# Mutating a minibinder against the lactose phosphotransferase system repressor

The target is the bacterial lactose phosphotransferase system repressor.

Target sequence: MLKRERLMMLLDMVNQNGIMTVKDLINELGVSDMTIRRDLDELADSGKLVRIHGGAQSVASSDATELSHIEKKEVHLQQKEQIAKRAAKMINAGDTVYIGPGTTQELIVRYVDDIADLRVVTNSLPVFESWQNKNVDLVLGGGNFRERSGAFIGGLASDTLGDLKFSKSFVGVNGIRNESMMTANTEEGSAQTVAINNSLTKIVLADRFKINRDDFYQFYNLYDVDYLITNVELNDEAVSHYQQYTKVILTKEQIE

Starting binder: SLYSASQRRAVRAAVKLADAVMKQNGGDSGDDDDEFDEDEMNLMIPFMEFYYQYLEDNGIKDASLKDLKEMVDAFQKENGLDVDVDLDDDD

The two are predicted to dock like this:
Amino acid sequence: MLKRERLMMLLDMVNQNGIMTVKDLINELGVSDMTIRRDLDELADSGKLVRIHGGAQSVASSDATELSHIEKKEVHLQQKEQIAKRAAKMINAGDTVYIGPGTTQELIVRYVDDIADLRVVTNSLPVFESWQNKNVDLVLGGGNFRERSGAFIGGLASDTLGDLKFSKSFVGVNGIRNESMMTANTEEGSAQTVAINNSLTKIVLADRFKINRDDFYQFYNLYDVDYLITNVELNDEAVSHYQQYTKVILTKEQIE
Amino acid sequence: SLYSASQRRAVRAAVKLADAVMKQNGGDSGDDDDEFDEDEMNLMIPFMEFYYQYLEDNGIKDASLKDLKEMVDAFQKENGLDVDVDLDDDD
């Protein structure tokens, strides 16, 4: 068995079960205690799981578990590009748009042509940087910097966003289950809530892997959102279910 | 057993896929095939998530070799990849 195979099997077992003991991992893989402990230490050092006494737990089952901004950028890139492309078609001349933190939102600029009188407002450093070479009126809602997501949060960010009005908002989630829109961090969620509430048209962007997923903090109700943009590959039962809460837009090359 | 033969085959497919992708891109990952490579793990993790979602979406309990070949092809299309992945044919 290749080390890469063993490391991925260990990580997948921990992720599927939430917590695994060294004893259980020895039994499943048929390798020594020393090998398992060394492998778990290596995975933990890279942030892929969390060491506990006599075992490991998944990153998803602890508060320290949110994927970093860099890690999120490569996950399901094609799915995010489809959503960003569709979202860009909703941006019109004269708009003031809020674009929230998220790796999907960072891609929107790629699909926006020159648009007259466009103002872009964000509390995300990566989103701001992606727009800085575009001919738009660009506003950064600053505050305390959260390195994990690249977002500015806290009272300063919320106060700044609270004073602004937007024609449209584009916000992401870590999970949607029924009416609940959820994220990992309360202050980031709260800043997004302020921006959404100040928007005429409220648009949530969620790839199909975010649908029917939980996270720590509910920051918004999907019933109060105007559109959910998600992938055409989302199964028909889920599409029908979420149409009860909001208008669901499925990504295709030619939506209009 | 907590970890099925189907799951073990999926991990082997993920490793082959990640290896092929890294070689095509000229890889900033790899010194050694048995060394930890975070970039390879960052490709394999989404494939395993795709595998579980694919099983759920299609009502599959245990993935066959044919199912895994279809999953690898579908995953590549969704992620803009186009590499040759030679899954083991020892039927």

All structures here are computer models, and every effect on binding is predicted from them rather than measured.

## Y52F

The Y52F variant is predicted to bind far more weakly than the starting binder. Y52, in the binder's second helix, hydrogen-bonds to target D12 and lies against target D12 and Q16. Phenylalanine keeps the ring but lacks the hydroxyl, and the variant cannot be placed reliably on the target. The bond to the aspartate therefore appears to be an anchor. The starting binder remains the parent sequence, on which the next mutations are made.

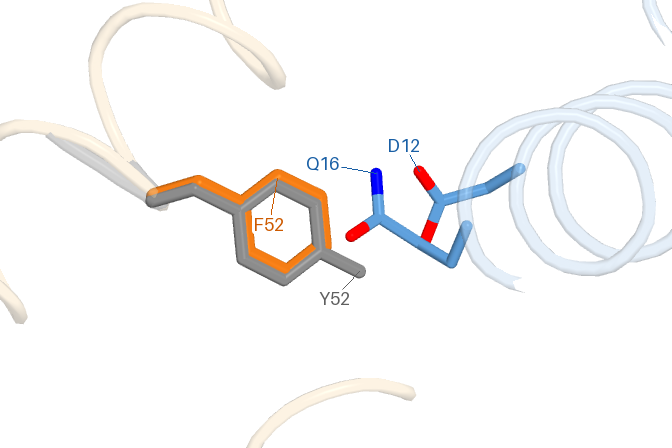
Y52F overlaid on the parent pose beside target D12 and Q16, with the old side chain gray, the new one orange and target residues blue. These views use one predicted model apiece and draw its polar contacts as dashes; the text follows the consensus of the predictions, so the two can differ.

## R8L, V11Y, V15F and Y52N

With R8L, V11Y, V15F and Y52N, predicted affinity falls steeply. In the parent's first helix, R8 forms a salt bridge with target E28, V11 rests on target E5, M8 and M9, and V15 touches target R4 and E5. The variant has no trustworthy pose. Losing the arginine's charge, crowding the valine sites with rings and shortening Y52 could each contribute. None of the mutations is kept.

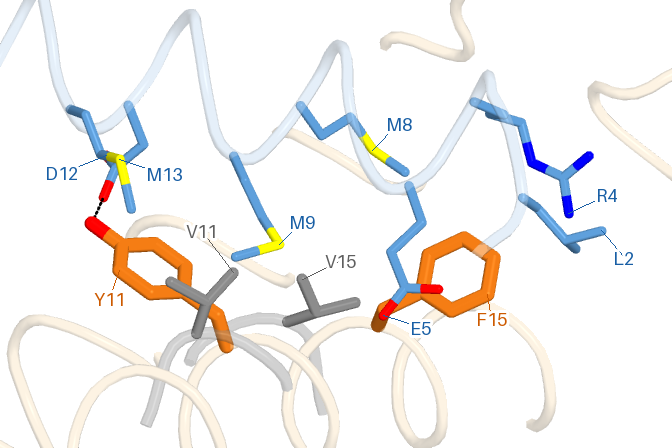
V11Y and V15F near target R4, E5, M8 and M9.

## F50L, D57E, E78L and N79D

Combining F50L, D57E, E78L and N79D lowers predicted affinity. These positions, in the binder's second and third helices, have no stable contact with the target, yet the variant's placement becomes uncertain. Contacts do not explain the loss, though an effect on the binder's fold is possible. The parent sequence stands.

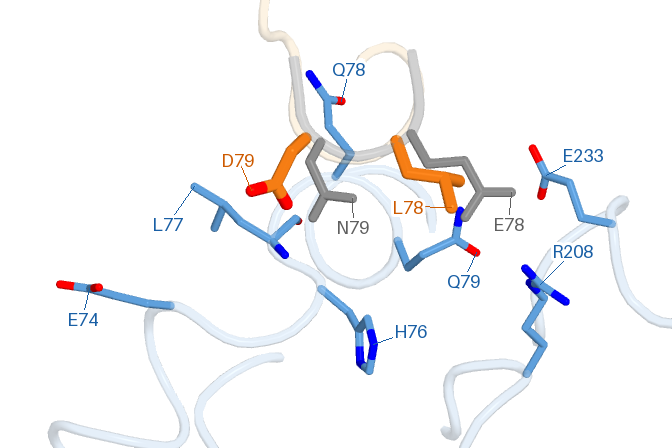
E78L and N79D overlaid on the parent pose near target H76, L77, Q78 and R208.

## V15S

V15S is predicted to bind more tightly. Valine in the first helix only packs against target R4 and E5, whereas serine keeps that packing and hydrogen-bonds to both. A small polar side chain seems better suited to these charged neighbors. The pose also shifts, bringing binder M41 onto target L7 and binder M44 onto target R4, while binder R12 leaves target E5. This variant becomes the parent sequence.

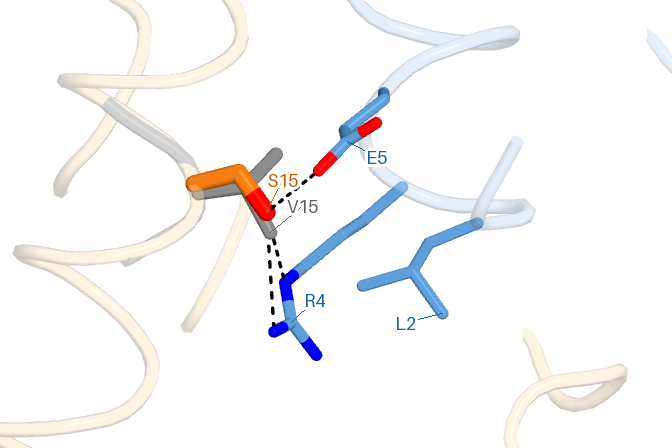
V15S beside target L2, R4 and E5, with the old binder superposed on the new pose.

## S15A, E49Q, E56D and E70V

Predicted affinity falls with S15A, E49Q, E56D and E70V. Alanine still touches target R4 and E5, but the serine's hydrogen bonds disappear and the pose moves. The other three positions have little or no contact with the target. The missing hydroxyl is the likeliest cause, although this variant does not isolate it. The mutations are dropped.

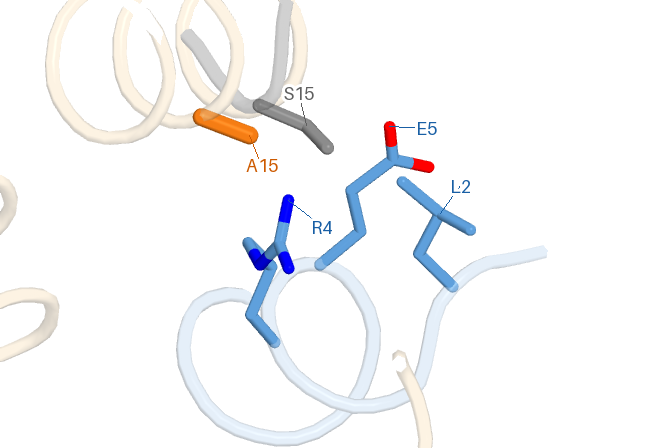
S15A next to target L2, R4 and E5.

## L81Y

L81Y leaves predicted affinity essentially unchanged. Neither leucine nor tyrosine at this binder loop position engages the target, so the added ring and hydroxyl have no evident partner. L81 is retained.

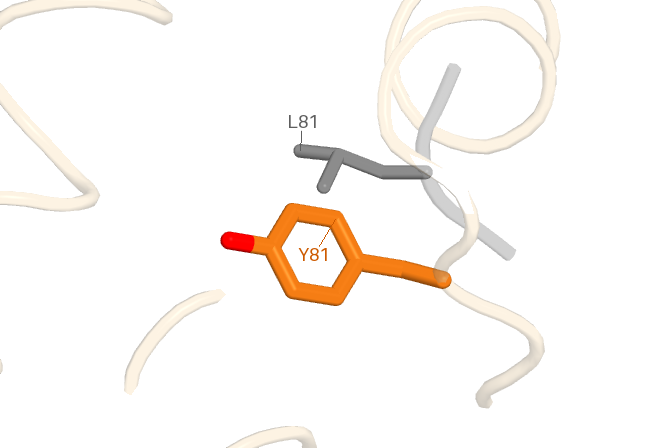
L81Y, with no target residue near enough to show.

## D89S

The D89S variant is predicted to bind about as tightly as the parent sequence. It removes a negative charge from the binder's tail, where neither residue holds onto the target. A salt bridge appears elsewhere, between binder R12 and target E5, without evident benefit. D89 stays.

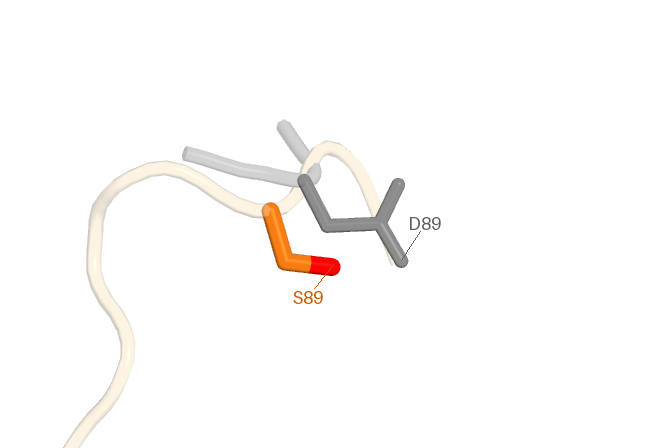
D89S, with no target residue in the vicinity.

## F36K

With F36K, predicted affinity holds level. F36, in the loop before the second helix, lies against target L7 and S46, and lysine gives up those contacts. In the shifted pose, binder D37 pairs with target K3 but also approaches the like charge of target E42. Binder D34 loses its backbone hydrogen bond to target K3. The ring seems dispensable, perhaps because this acidic loop can settle in more than one way. The parent sequence keeps F36.

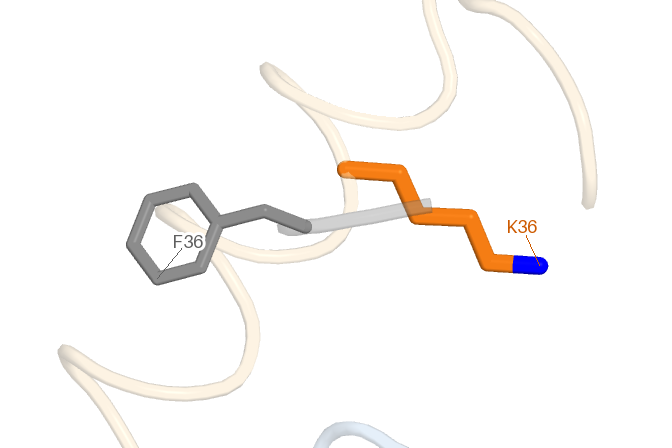
F36K, with the old binder superposed on the new pose and no target residue close by.

## M41F, M44D, E49S and Q53K

The second-helix variant M41F, M44D, E49S and Q53K is predicted to bind more weakly. F41 extends the methionine's packing on target L7 and M8 to target L11, L43 and K48, and D44 forms a salt bridge with target R4. Positions 49 and 53 lose only glancing contacts. However, the pose shifts and binder S15 lets go of target R4. That loss, or a carboxylate placed against the nonpolar target M8, may outweigh the new contacts. The variant is set aside.

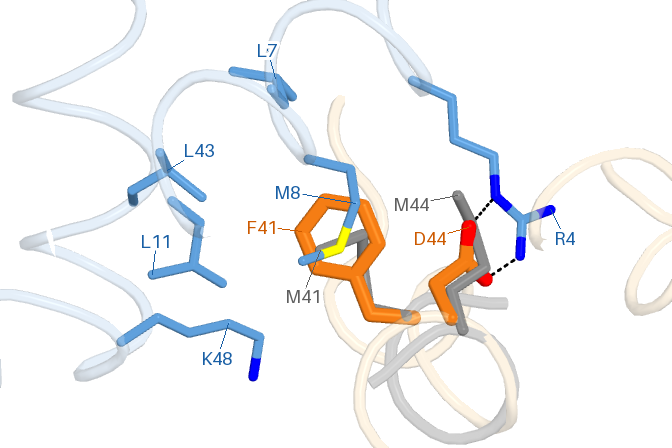
M41F and M44D among target R4, L7, M8, L11, L43 and K48, with the old binder superposed on the new pose.

## L2I, S4T and E40V

Predicted affinity rises with L2I, S4T and E40V. Near the binder's N terminus, I2 reproduces the leucine's packing on target M20 and E28 and its backbone hydrogen bond to the latter. Position 4 stays out of contact. In the second helix, V40 still lies against target R4 but cannot make the glutamate's salt bridge, and binder S15 keeps only its side-chain bond to that arginine. The contacts offer no clear reason for the gain, but they suggest the salt bridge is expendable. All three mutations pass into the parent sequence.

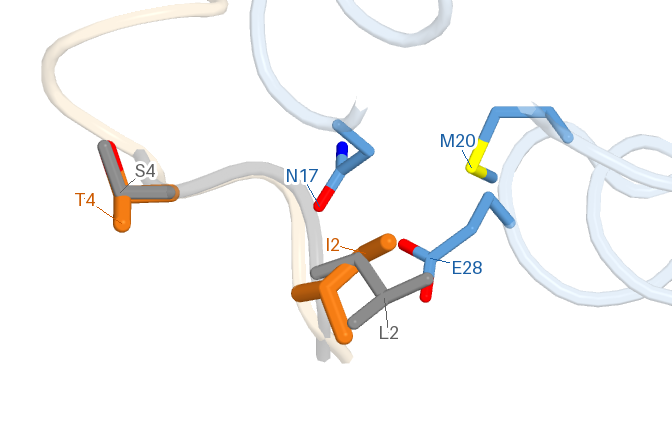
L2I and S4T near target N17, M20 and E28, with the old binder superposed on the new pose.

## K23R, P46A, N58H and K66D

Together, K23R, P46A, N58H and K66D are predicted to bind more tightly. None of these helical positions contacts the target consistently, before or after, and binder D19 even loses its salt bridge to target R4. Replacing proline with alanine may steady the second helix, which carries much of the interface, but no variant tests this alone. All four are carried forward.

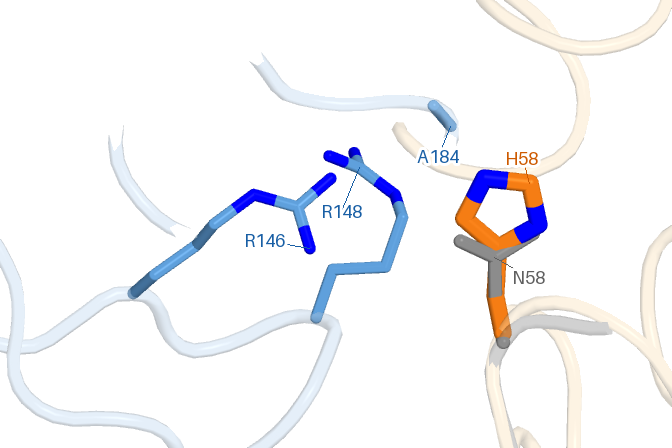
N58H near target R146, R148 and A184, with the old binder superposed on the new pose.

## I2L, S15V, E49Q and D82N

The variant I2L, S15V, E49Q and D82N has lower predicted affinity. Valine again packs on target R4 and E5 without hydrogen-bonding to them. In the shifted pose, binder L2 keeps its backbone bond to target E28 but loses its packing, while positions 49 and 82 remain off the interface. The salt bridge from binder D19 to target R4 returns without rescuing the variant. The result fits the earlier preference for S15, and the parent sequence is unchanged.

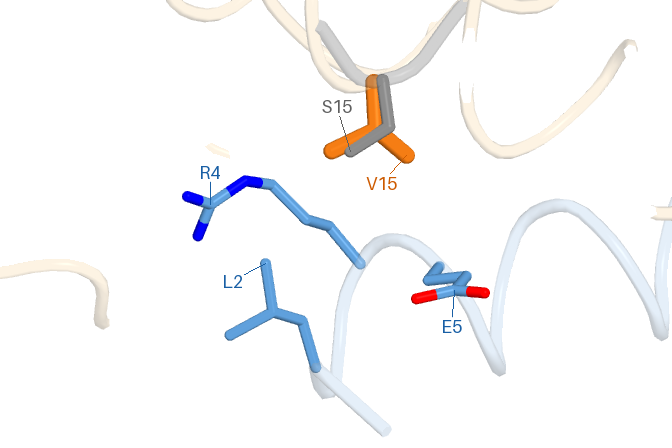
S15V beside target L2, R4 and E5, with the old binder superposed on the new pose.

## Y52I

Y52I brings a large fall in predicted affinity. The short, branched side chain only grazes target D12, and both the hydrogen bond and the packing on target Q16 are gone. Binder Y3 and R8 also lose bonds to target E28, although binder Q7 gains one to target Q16. Taken with Y52F, this suggests that the site needs a hydroxyl held at tyrosine's reach. Y52 is retained.

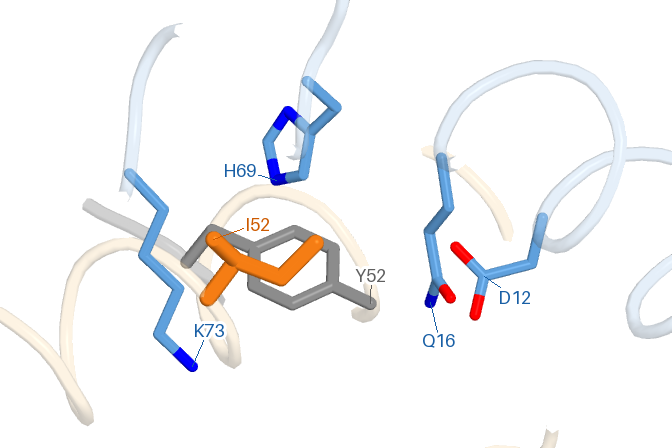
Y52I near target D12, Q16, H69 and K73.

## I2N, S15T and E56Y

With I2N, S15T and E56Y, the binder is predicted to bind more weakly. Polar N2 leaves target M20 and scarcely meets target E28, which also loses its bond to binder S1. T15 packs on target R4 and E5 but makes no hydrogen bonds there, perhaps because its extra methyl group misdirects the hydroxyl. In the altered pose, Y56 gains a backbone hydrogen bond with target N235, and binder R12 and D19 form salt bridges with target E5 and R4, respectively. These gains apparently fail to compensate, and the mutations are discarded.

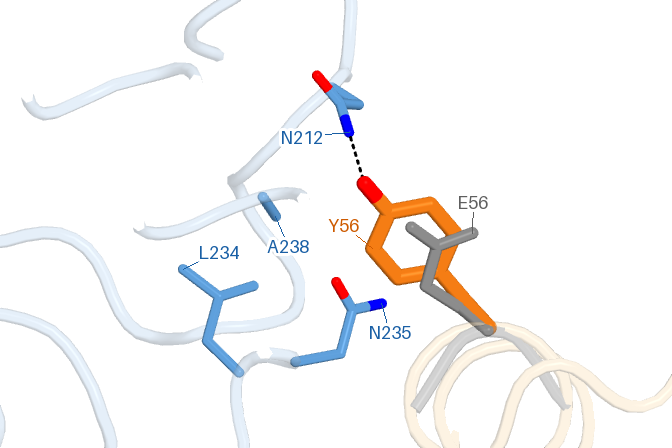
E56Y near target N212, L234, N235 and A238, with the old binder superposed on the new pose.

## E56D

E56D makes no appreciable difference to predicted affinity. The glutamate in the second helix has no regular partner, while the shorter aspartate forms a salt bridge with target R177. Such a peripheral ion pair may gain little over contact with water. The parent sequence keeps E56.

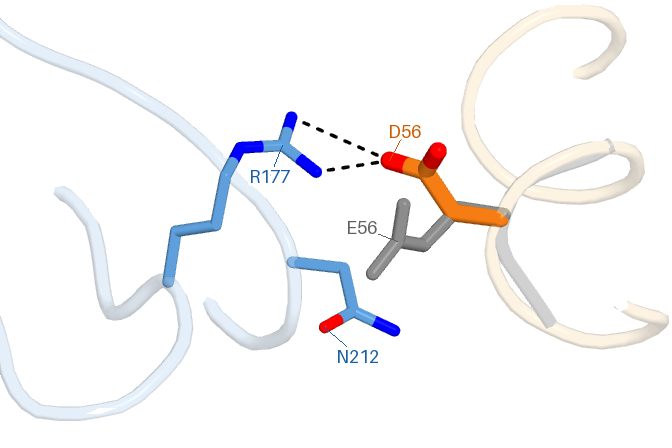
E56D beside target R177 and N212, with the old binder superposed on the new pose.

## Y3F, M41H, E49K and E70H

Predicted affinity falls sharply with Y3F, M41H, E49K and E70H, and no dependable pose emerges. In the parent, binder Y3 lies on target M9, D12 and M13 and hydrogen-bonds to D12, a bond phenylalanine cannot make. Histidine at position 41 brings a polar ring to the site facing target L7 and M8, while positions 49 and 70 lie off the interface. The lost hydroxyl recalls Y52F, but its share of the effect is unknown. The variant is not adopted.

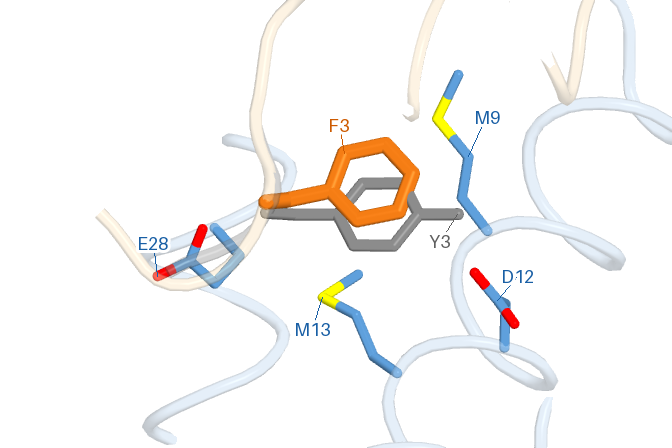
Y3F overlaid on the parent pose beside target M9, D12, M13 and E28.

## The resulting binder

The best design carries L2I, S4T, V15S, K23R, E40V, P46A, N58H and K66D. Its interface is modelled with confidence, and it is predicted to bind far more tightly than the starting binder.

Final sequence: SIYTASQRRAVRAASKLADAVMRQNGGDSGDDDDEFDEDVMNLMIAFMEFYYQYLEDHGIKDASLDDLKEMVDAFQKENGLDVDVDLDDDD

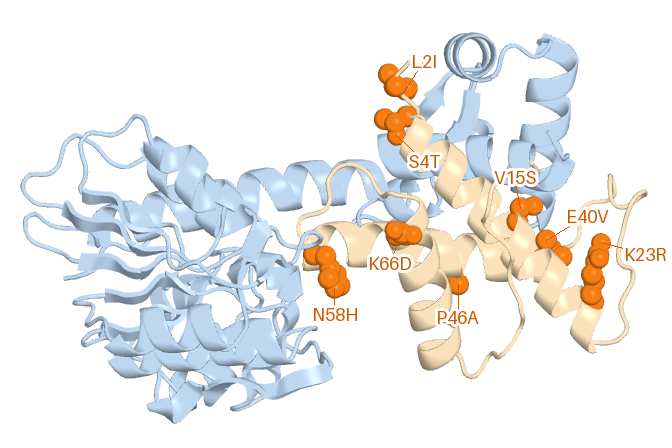
The final complex, with the target pale blue, the binder pale orange and side chains that differ from the start as orange spheres.

## What the predictions favor

The predictions favor a binder that covers the target's N-terminal helix with nonpolar side chains and satisfies the charges along it with hydroxyl groups. The clearest requirement is tyrosine at binder position 52, bonded to target D12. Binder Y3 bonds to the same aspartate, though it is only altered in combination. Position 15 favors serine, which engages target R4 and E5 where valine, alanine and threonine only pack.

Between these polar anchors, binder V11, M41, M44, I45 and M48 cover the nonpolar patch of target L7, M8, M9 and L11. At one edge, binder S1, I2, Y3 and R8 hold target E28, with nonpolar I2 also lying on target M20. At another, binder E38 and N42 engage target K48. These roles rest on modelled contacts rather than single mutations.

The predictions argue against replacing either tyrosine or S15, and, less firmly, against bulky or polar substitutions over the nonpolar patch. Extra salt bridges bring no evident reward, and mutations away from the interface cannot be assumed to be neutral.